Q: What are the two sequences?

A: The target is an excisionase-family DNA-binding domain protein from Caulobacter: MTSKSDTPTSADRLAYRVREAAQVLAISRSRFYQLVAEGEIRVLKAGARTLVRHSELVAYLDRLEENAAAEHGMRPRRACRR

The starting binder is a nanobody: QVQLQESGGGLVQAGGSLRLSCAASGSISDAINLGWYRQAPGKQRELVAAIDSGGDIYYANSVKGRFTISRDNAANTVYLQMNSLKPEDTAVYYCNVLVVPGSGDNEAYWGQGTQVTVSS

Co-folded model of the target and the binder:
């Protein structure tokens, strides 16, 4: 059993550039910018750079999982409209 | 707080050119992303081109080599030069500006849209 050194990529990172964030989410940059413009993913300004926090990407994925659960027959939540 | 006004749309024959402008009521020098989106009837809105605060530019594959996004911070204006237009480019085009005021949440501003119609 070699403890082959894991090359930490996404798990150790606190922030990503836009191009990297899209790759981590497995979506196009076009889709990523659309999500930002729609308010689904929040970005940060660091000088001239645009960064995305790891926690924001996780929160987005958590919302996708919740939407999938709702779509999978948990319709009462939608029926309880305001 | 930022209001956006698109102009430059209209009817053009295939192969022609149009230049869209998006005038902002406030400074866009603080914008973290500037973009042009389009939506054709019955289709989802899609990103056409974007430029971020670091100068990185994105183009959708369908428009690469034909469209050019640019910005003029002094004039608070974003442009989209559209060349070699095709009927498939027919859509309402929207300008989008994303800002981060101080340490607050992202604020996204959208224009009202301008119609581009390309006849064959």

Numbering runs sequentially along each chain, with no antibody scheme. All structures and outcomes here are computed predictions, untested by experiment.

Q: Where does the nanobody sit?

A: On a target helix bearing Ser30, Tyr33, Gln34, Val36 and Ala37, and on the neighbouring loops and strands from Ile41 to Thr50. The target's Arg19, Arg29 and Lys45 offer positive charges. All three binder CDRs take part, along with some framework.

Q: What happens with the binder swaps Ala31Ile, Asp52Glu, Ile57Thr and Leu98Val?

A: Predicted affinity is higher, and this variant becomes the parent sequence. In CDR2, Asp52 only grazed the target's Tyr33, whereas the longer Glu hydrogen-bonds to it and packs against both it and Val18. In CDR3, Val98 keeps Leu's contact with target Val36 and adds Ala37. Ile31 and Thr57 hardly touch the target. No single swap can take the credit.

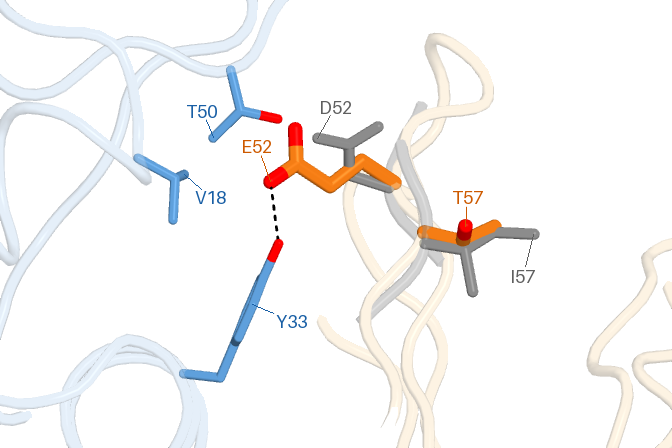
Asp52Glu and Ile57Thr with target Val18, Tyr33 and Thr50; in close-ups, old side chains are gray, new ones orange and target residues blue. Here and below, any dashes link polar atoms that lie close in one sampled model; the text goes by what most predictions agree on, which may be fewer bonds.

Q: How about Ile31Gln, Ile32Thr, Asn33Phe and Tyr58Lys?

A: The variant underperforms in silico. Phe33 spreads across a largely hydrophobic target patch, but Thr32 trades Ile's packing on target Val43 and Lys45 for Thr50, and Lys58 gives up target Arg29. Binder Gly54 also loses its backbone hydrogen bond to target Ala48. The added ring contacts apparently cannot offset the losses.

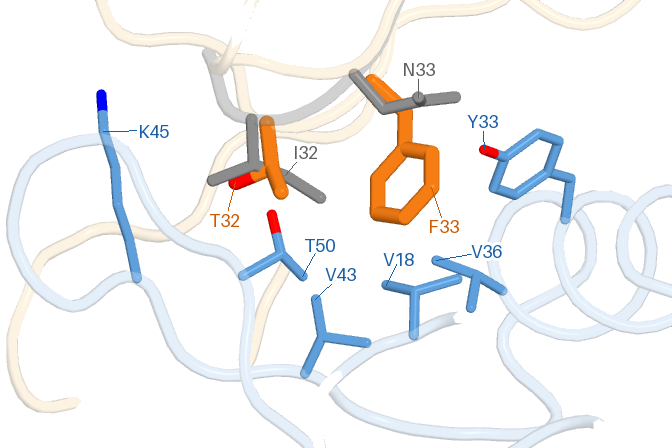
Asn33Phe and Ile32Thr with target Val18, Tyr33, Val36, Val43, Lys45 and Thr50.

Q: And Ile32Trp, Gly54Lys, Asp56Glu and Tyr58Trp?

A: Predicted affinity is about the same, so the parent sequence stays. Trp32 leaves target Val43 and Lys45 for Tyr33, Val36 and Thr50. Glu56 switches its salt bridge from target Arg19 to Arg29. Lys54 forfeits the bond to target Ala48 and brings a like charge near Arg49. Gains and losses may cancel.

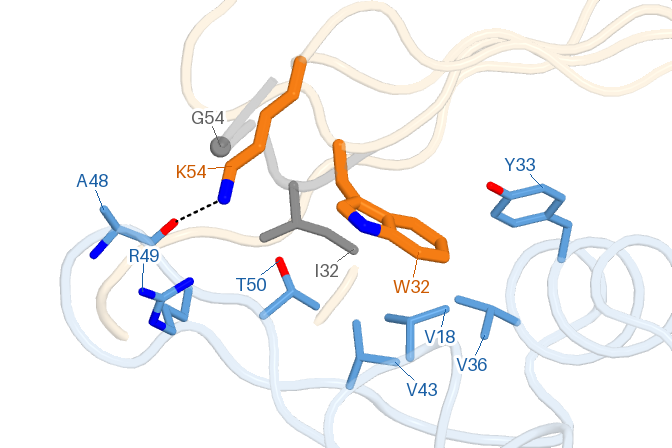
Ile32Trp and Gly54Lys amid target residues including Tyr33, Val36, Ala48 and Arg49.

Q: What does Val98Lys do?

A: It is predicted to impair binding severely, and no reliable pose emerges. Val98 rested on the target's Val36 and Ala37, a nonpolar spot probably unsuited to a long, charged side chain.

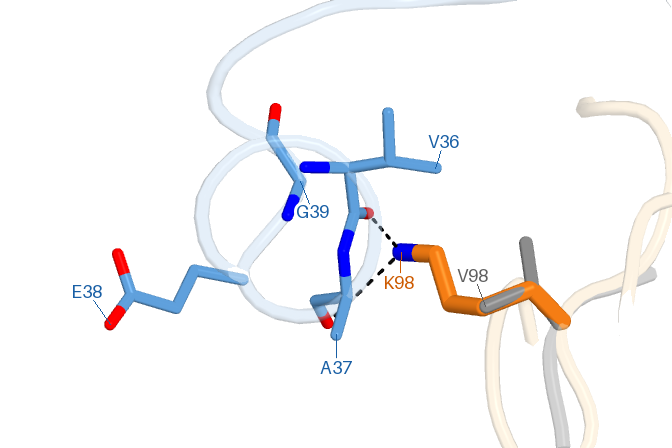
Val98Lys with target Val36, Ala37, Glu38 and Gly39.

Q: What about Asp30Glu with Asn106Gly?

A: The modelled interaction gets weaker, and the nanobody docks differently. In CDR3, Asn106 hydrogen-bonded to the target backbone at Val36, Ile41 and Val43 and packed on Arg42. Gly106 instead makes a backbone bond to target Tyr33. Glu30 has no lasting contact, but Asp30 had little, so removing the amide is the likelier cause.

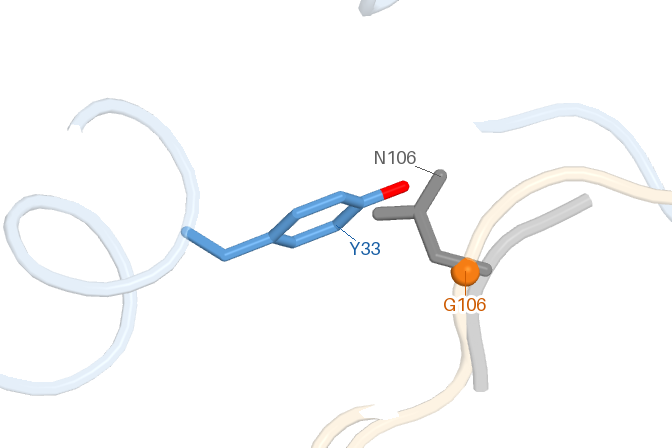
Asn106Gly with target Tyr33, the earlier binder overlaid on the new pose.

Q: Suppose Ile32Leu, Glu52Asp, Gly54Arg and Val98Leu come together.

A: That variant is expected to be a weaker binder. Its pose is uncertain, so the new contacts are unknown. Two swaps undo earlier ones, including the Glu that reached target Tyr33, and Arg54 could be repelled by target Arg49.

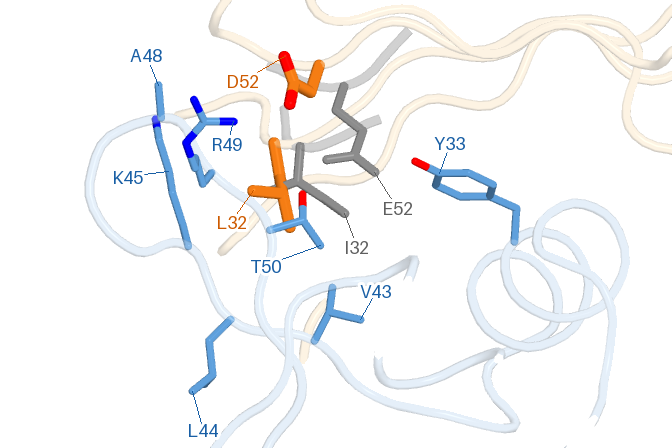
Ile32Leu and Glu52Asp amid target residues including Tyr33, Val43, Lys45 and Thr50.

Q: How do Ile31Lys, Tyr58His, Asn106Tyr and Ala108Ser fare?

A: Predicted affinity is lower, with no dependable pose. The swaps replace the ring lying on target Arg29, Ser30 and Tyr33, the amide bonded to the target backbone, and the methyl against target Ala37. Any of these could matter.

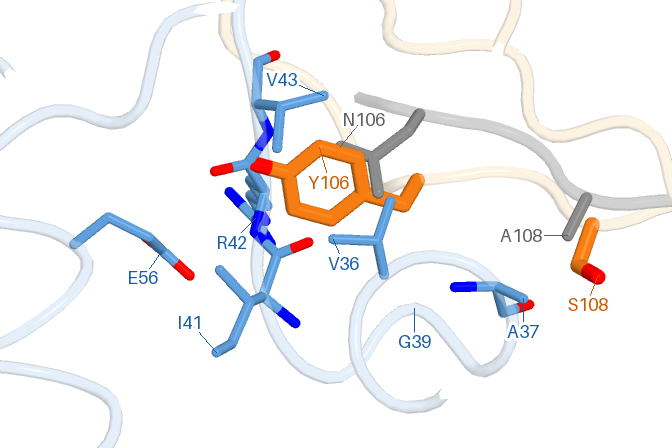
Asn106Tyr and Ala108Ser overlaid on the earlier pose, near target Val36, Ala37, Ile41, Arg42 and Val43.

Q: What about Asp30Gly alone?

A: It outperforms the parent sequence in silico and is carried forward. Asp and Gly both merely brush target Lys45, so contacts do not explain the gain. Glycine may let CDR1 adopt a more comfortable shape.

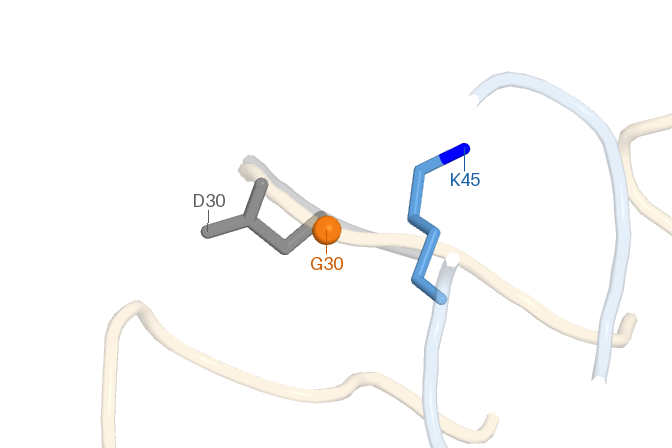
Asp30Gly with target Lys45.

Q: And Ile32Tyr?

A: The modelled interaction gets much weaker. This CDR1 residue still packs on target Val43, but exchanges Lys45 for Thr50. The ring may fit poorly against these strands, although size alone is not the explanation, since Trp was tolerated alongside other swaps.

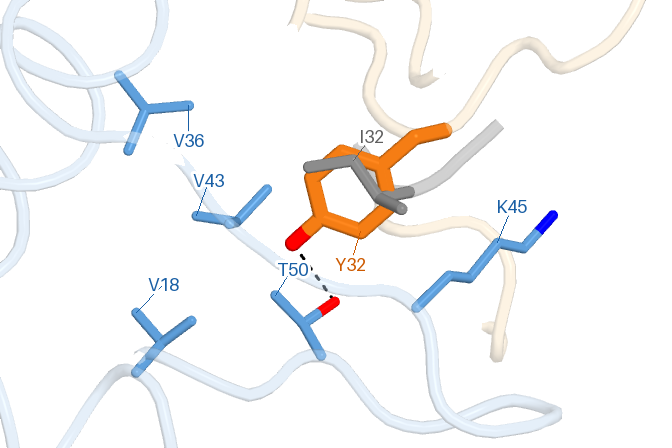
Ile32Tyr with target Val18, Val36, Val43, Lys45 and Thr50.

Q: What of Ile32Val?

A: This swap is predicted to improve binding and is kept. Val retains Ile's contacts with target Val43 and Lys45, and adds packing and a backbone hydrogen bond at Thr50. Binder Ala50 also meets target Tyr33. Being one carbon smaller may let the loop settle closer.

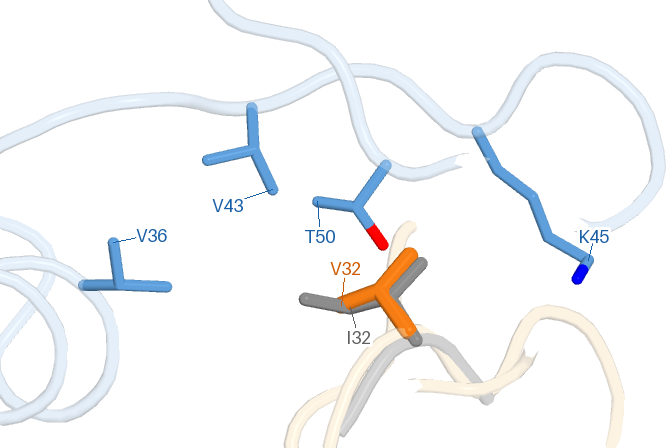
Ile32Val with target Val36, Val43, Lys45 and Thr50.

Q: What happens with Glu52Phe and Asp56Gly?

A: Predicted affinity is far lower, and the pose is unresolved. Phe cannot replace Glu's hydrogen bond to target Tyr33, and Gly cannot form Asp's salt bridge to target Arg19. Losing acids beside a basic surface is plausibly costly, though the two effects cannot be separated.

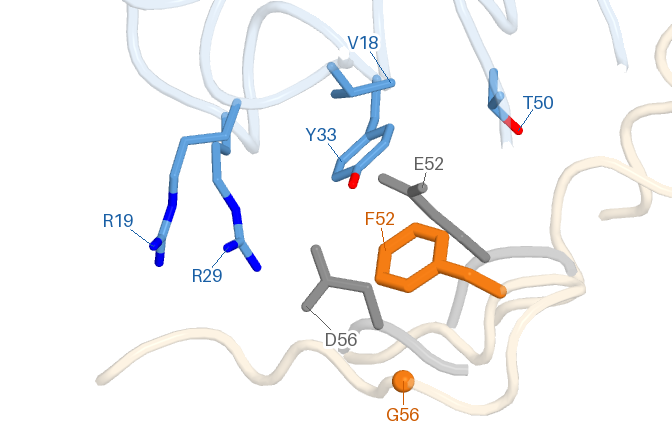
Glu52Phe and Asp56Gly with target Val18, Arg19, Arg29, Tyr33 and Thr50.

Q: How does Val98Ile compare?

A: It underperforms badly in silico. Ile touches target Val36 as well as Ala37, whereas Val in the current parent sequence touches just Ala37. However, binder Ala50 loses target Tyr33, and binder Thr57 loses a backbone hydrogen bond to target Arg29. The extra carbon may wedge the surfaces apart.

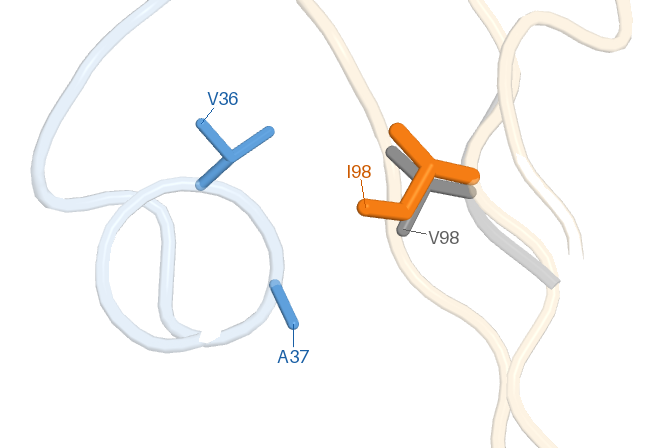
Val98Ile with target Val36 and Ala37.

Q: And Asn106Leu?

A: The variant is expected to be a much weaker binder, with no trustworthy pose. Leu is close to Asn in size and shape, but its side chain cannot hydrogen-bond to the target backbone, which suggests that the amide itself matters.

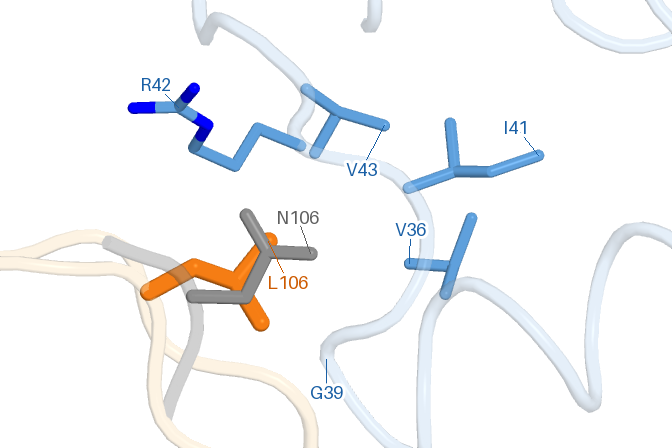
Asn106Leu overlaid on the earlier pose, with target Val36, Gly39, Ile41, Arg42 and Val43.

Q: What about Asn106Val?

A: Predicted affinity is again far lower, and the placement uncertain. A smaller hydrocarbon likewise offers the target backbone no polar partner, which fits the losses in the variants carrying Gly, Tyr or Leu here.

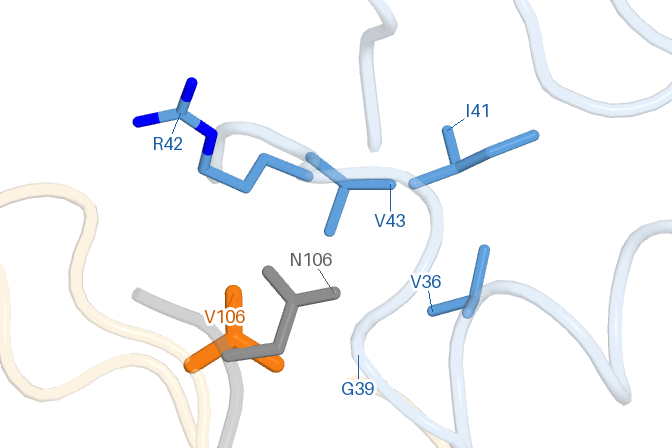
Asn106Val overlaid on the earlier pose, with target Val36, Gly39, Ile41, Arg42 and Val43.

Q: What does Asn33Thr do?

A: The modelled interaction is essentially unchanged, and the swap is not kept. Both side chains pack on the target's Tyr33, so this CDR1 position does not seem to need an amide.

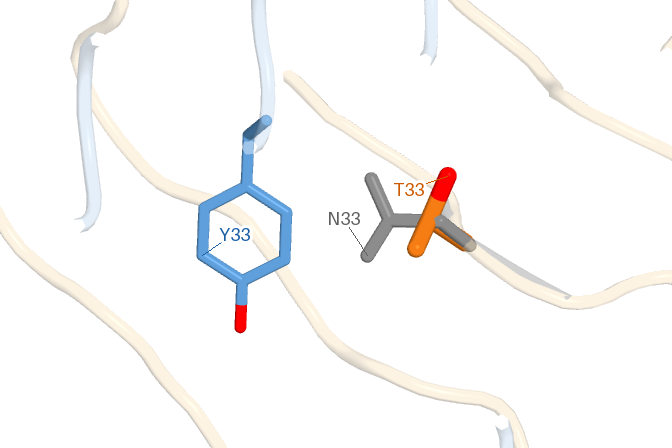
Asn33Thr with target Tyr33.

Q: And Ala108Val?

A: It performs about equally in silico, so Ala stays. Either CDR3 residue rests on target Ala37. Binder Tyr37 and Trp110 gain contacts with the target helix, while Asn106 loses its bonds to target Val36 and Ile41, perhaps an even trade.

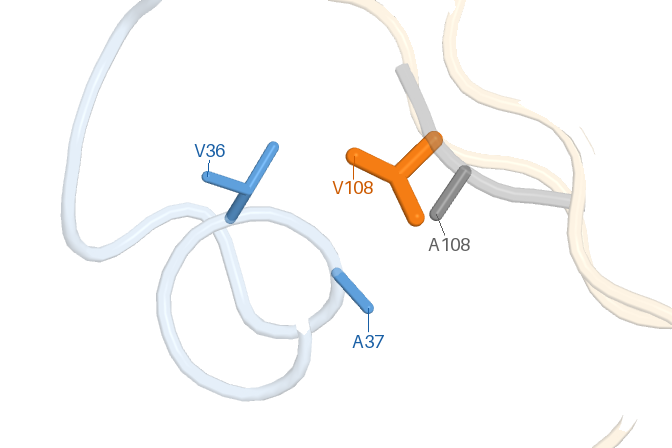
Ala108Val with target Val36 and Ala37.

Q: How about Asn33Ile?

A: The modelled interaction gets stronger, and this becomes the parent sequence. Ile keeps the packing on target Tyr33 and extends it to Thr50, probably covering nonpolar surface that Asn and Thr miss. Binder Val98 regains target Val36, and binder Trp110 reaches Ala37. Asn106 lets go of target Val36 and Ile41 but holds Val43, so those released bonds appear dispensable.

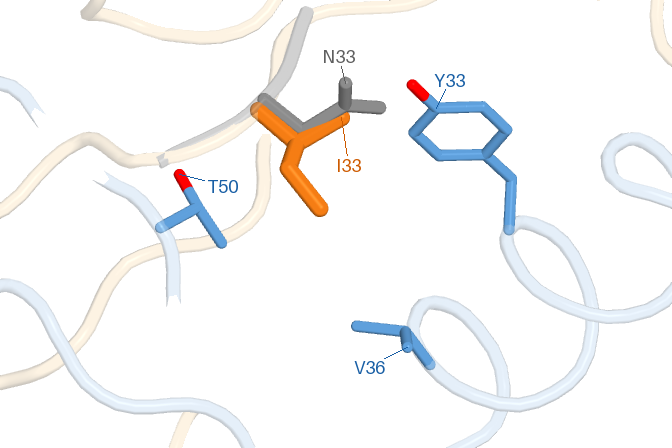
Asn33Ile with target Tyr33, Val36 and Thr50.

Q: What about Ile28Thr with Ser29Ala?

A: The pair is predicted to improve binding and is kept. Neither old CDR1 residue had a steady contact; Thr28 still has none, and Ala29 only skims target Lys45. Elsewhere, binder Val100 gains packing on target Leu44 and Lys45, while Trp110 leaves Ala37. The benefit may be indirect.

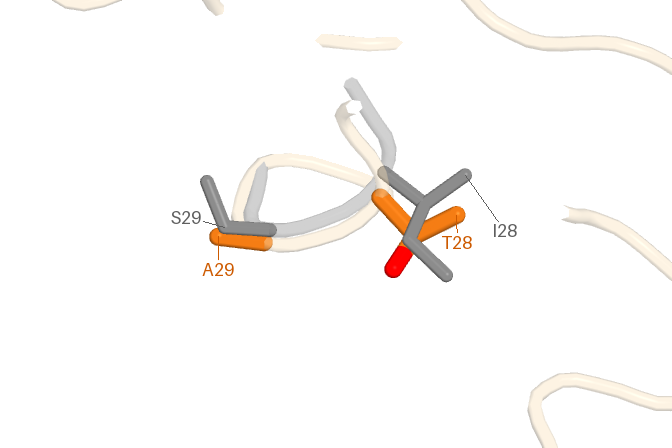
Ser29Ala and Ile28Thr on the binder.

Q: Which design is best overall?

A: That last variant, which is expected to be a much stronger binder than the start and has a confidently modelled interface: QVQLQESGGGLVQAGGSLRLSCAASGSTAGIVILGWYRQAPGKQRELVAAIESGGDTYYANSVKGRFTISRDNAANTVYLQMNSLKPEDTAVYYCNVVVVPGSGDNEAYWGQGTQVTVSS

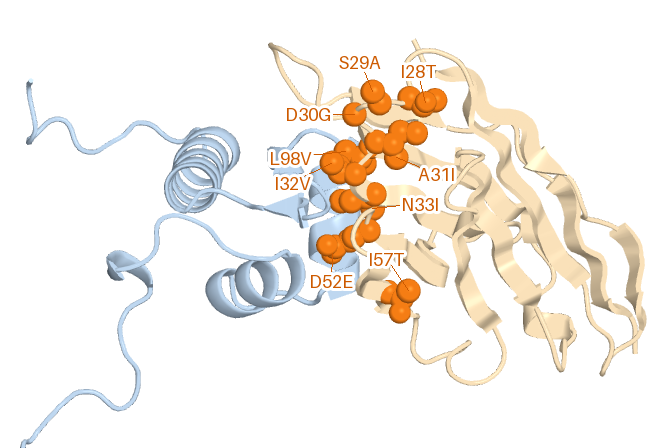
The final complex, target pale blue and binder pale orange, with side chains that differ from the start as orange spheres.

Q: What does this target want from a binder?

A: The predictions favor compact hydrophobic side chains in the middle: Val32 against target Lys45 and Thr50, Ile33 against target Tyr33 and Thr50, and Val98 against target Val36 and Ala37. Binder Val100 covers target Val43 to Lys45.

Around them, the predictions favor polar partners: Asn106 for the backbone of target Val43, Glu52 for target Tyr33, and Asp56 for target Arg19 and Arg29. Binder Ser53 and Gly54 hydrogen-bond to target Ala48, and Tyr58 lies along the helix. Support for these CDR2 choices comes only from contacts and combined swaps. At position 30, Gly is preferred to Asp.

They argue against anything larger than Val at 98, Tyr at 32, replacing Asn106 with a hydrophobic residue, and stripping CDR2 of its acids. Added contacts appear to help only when the rest of the interface stays seated.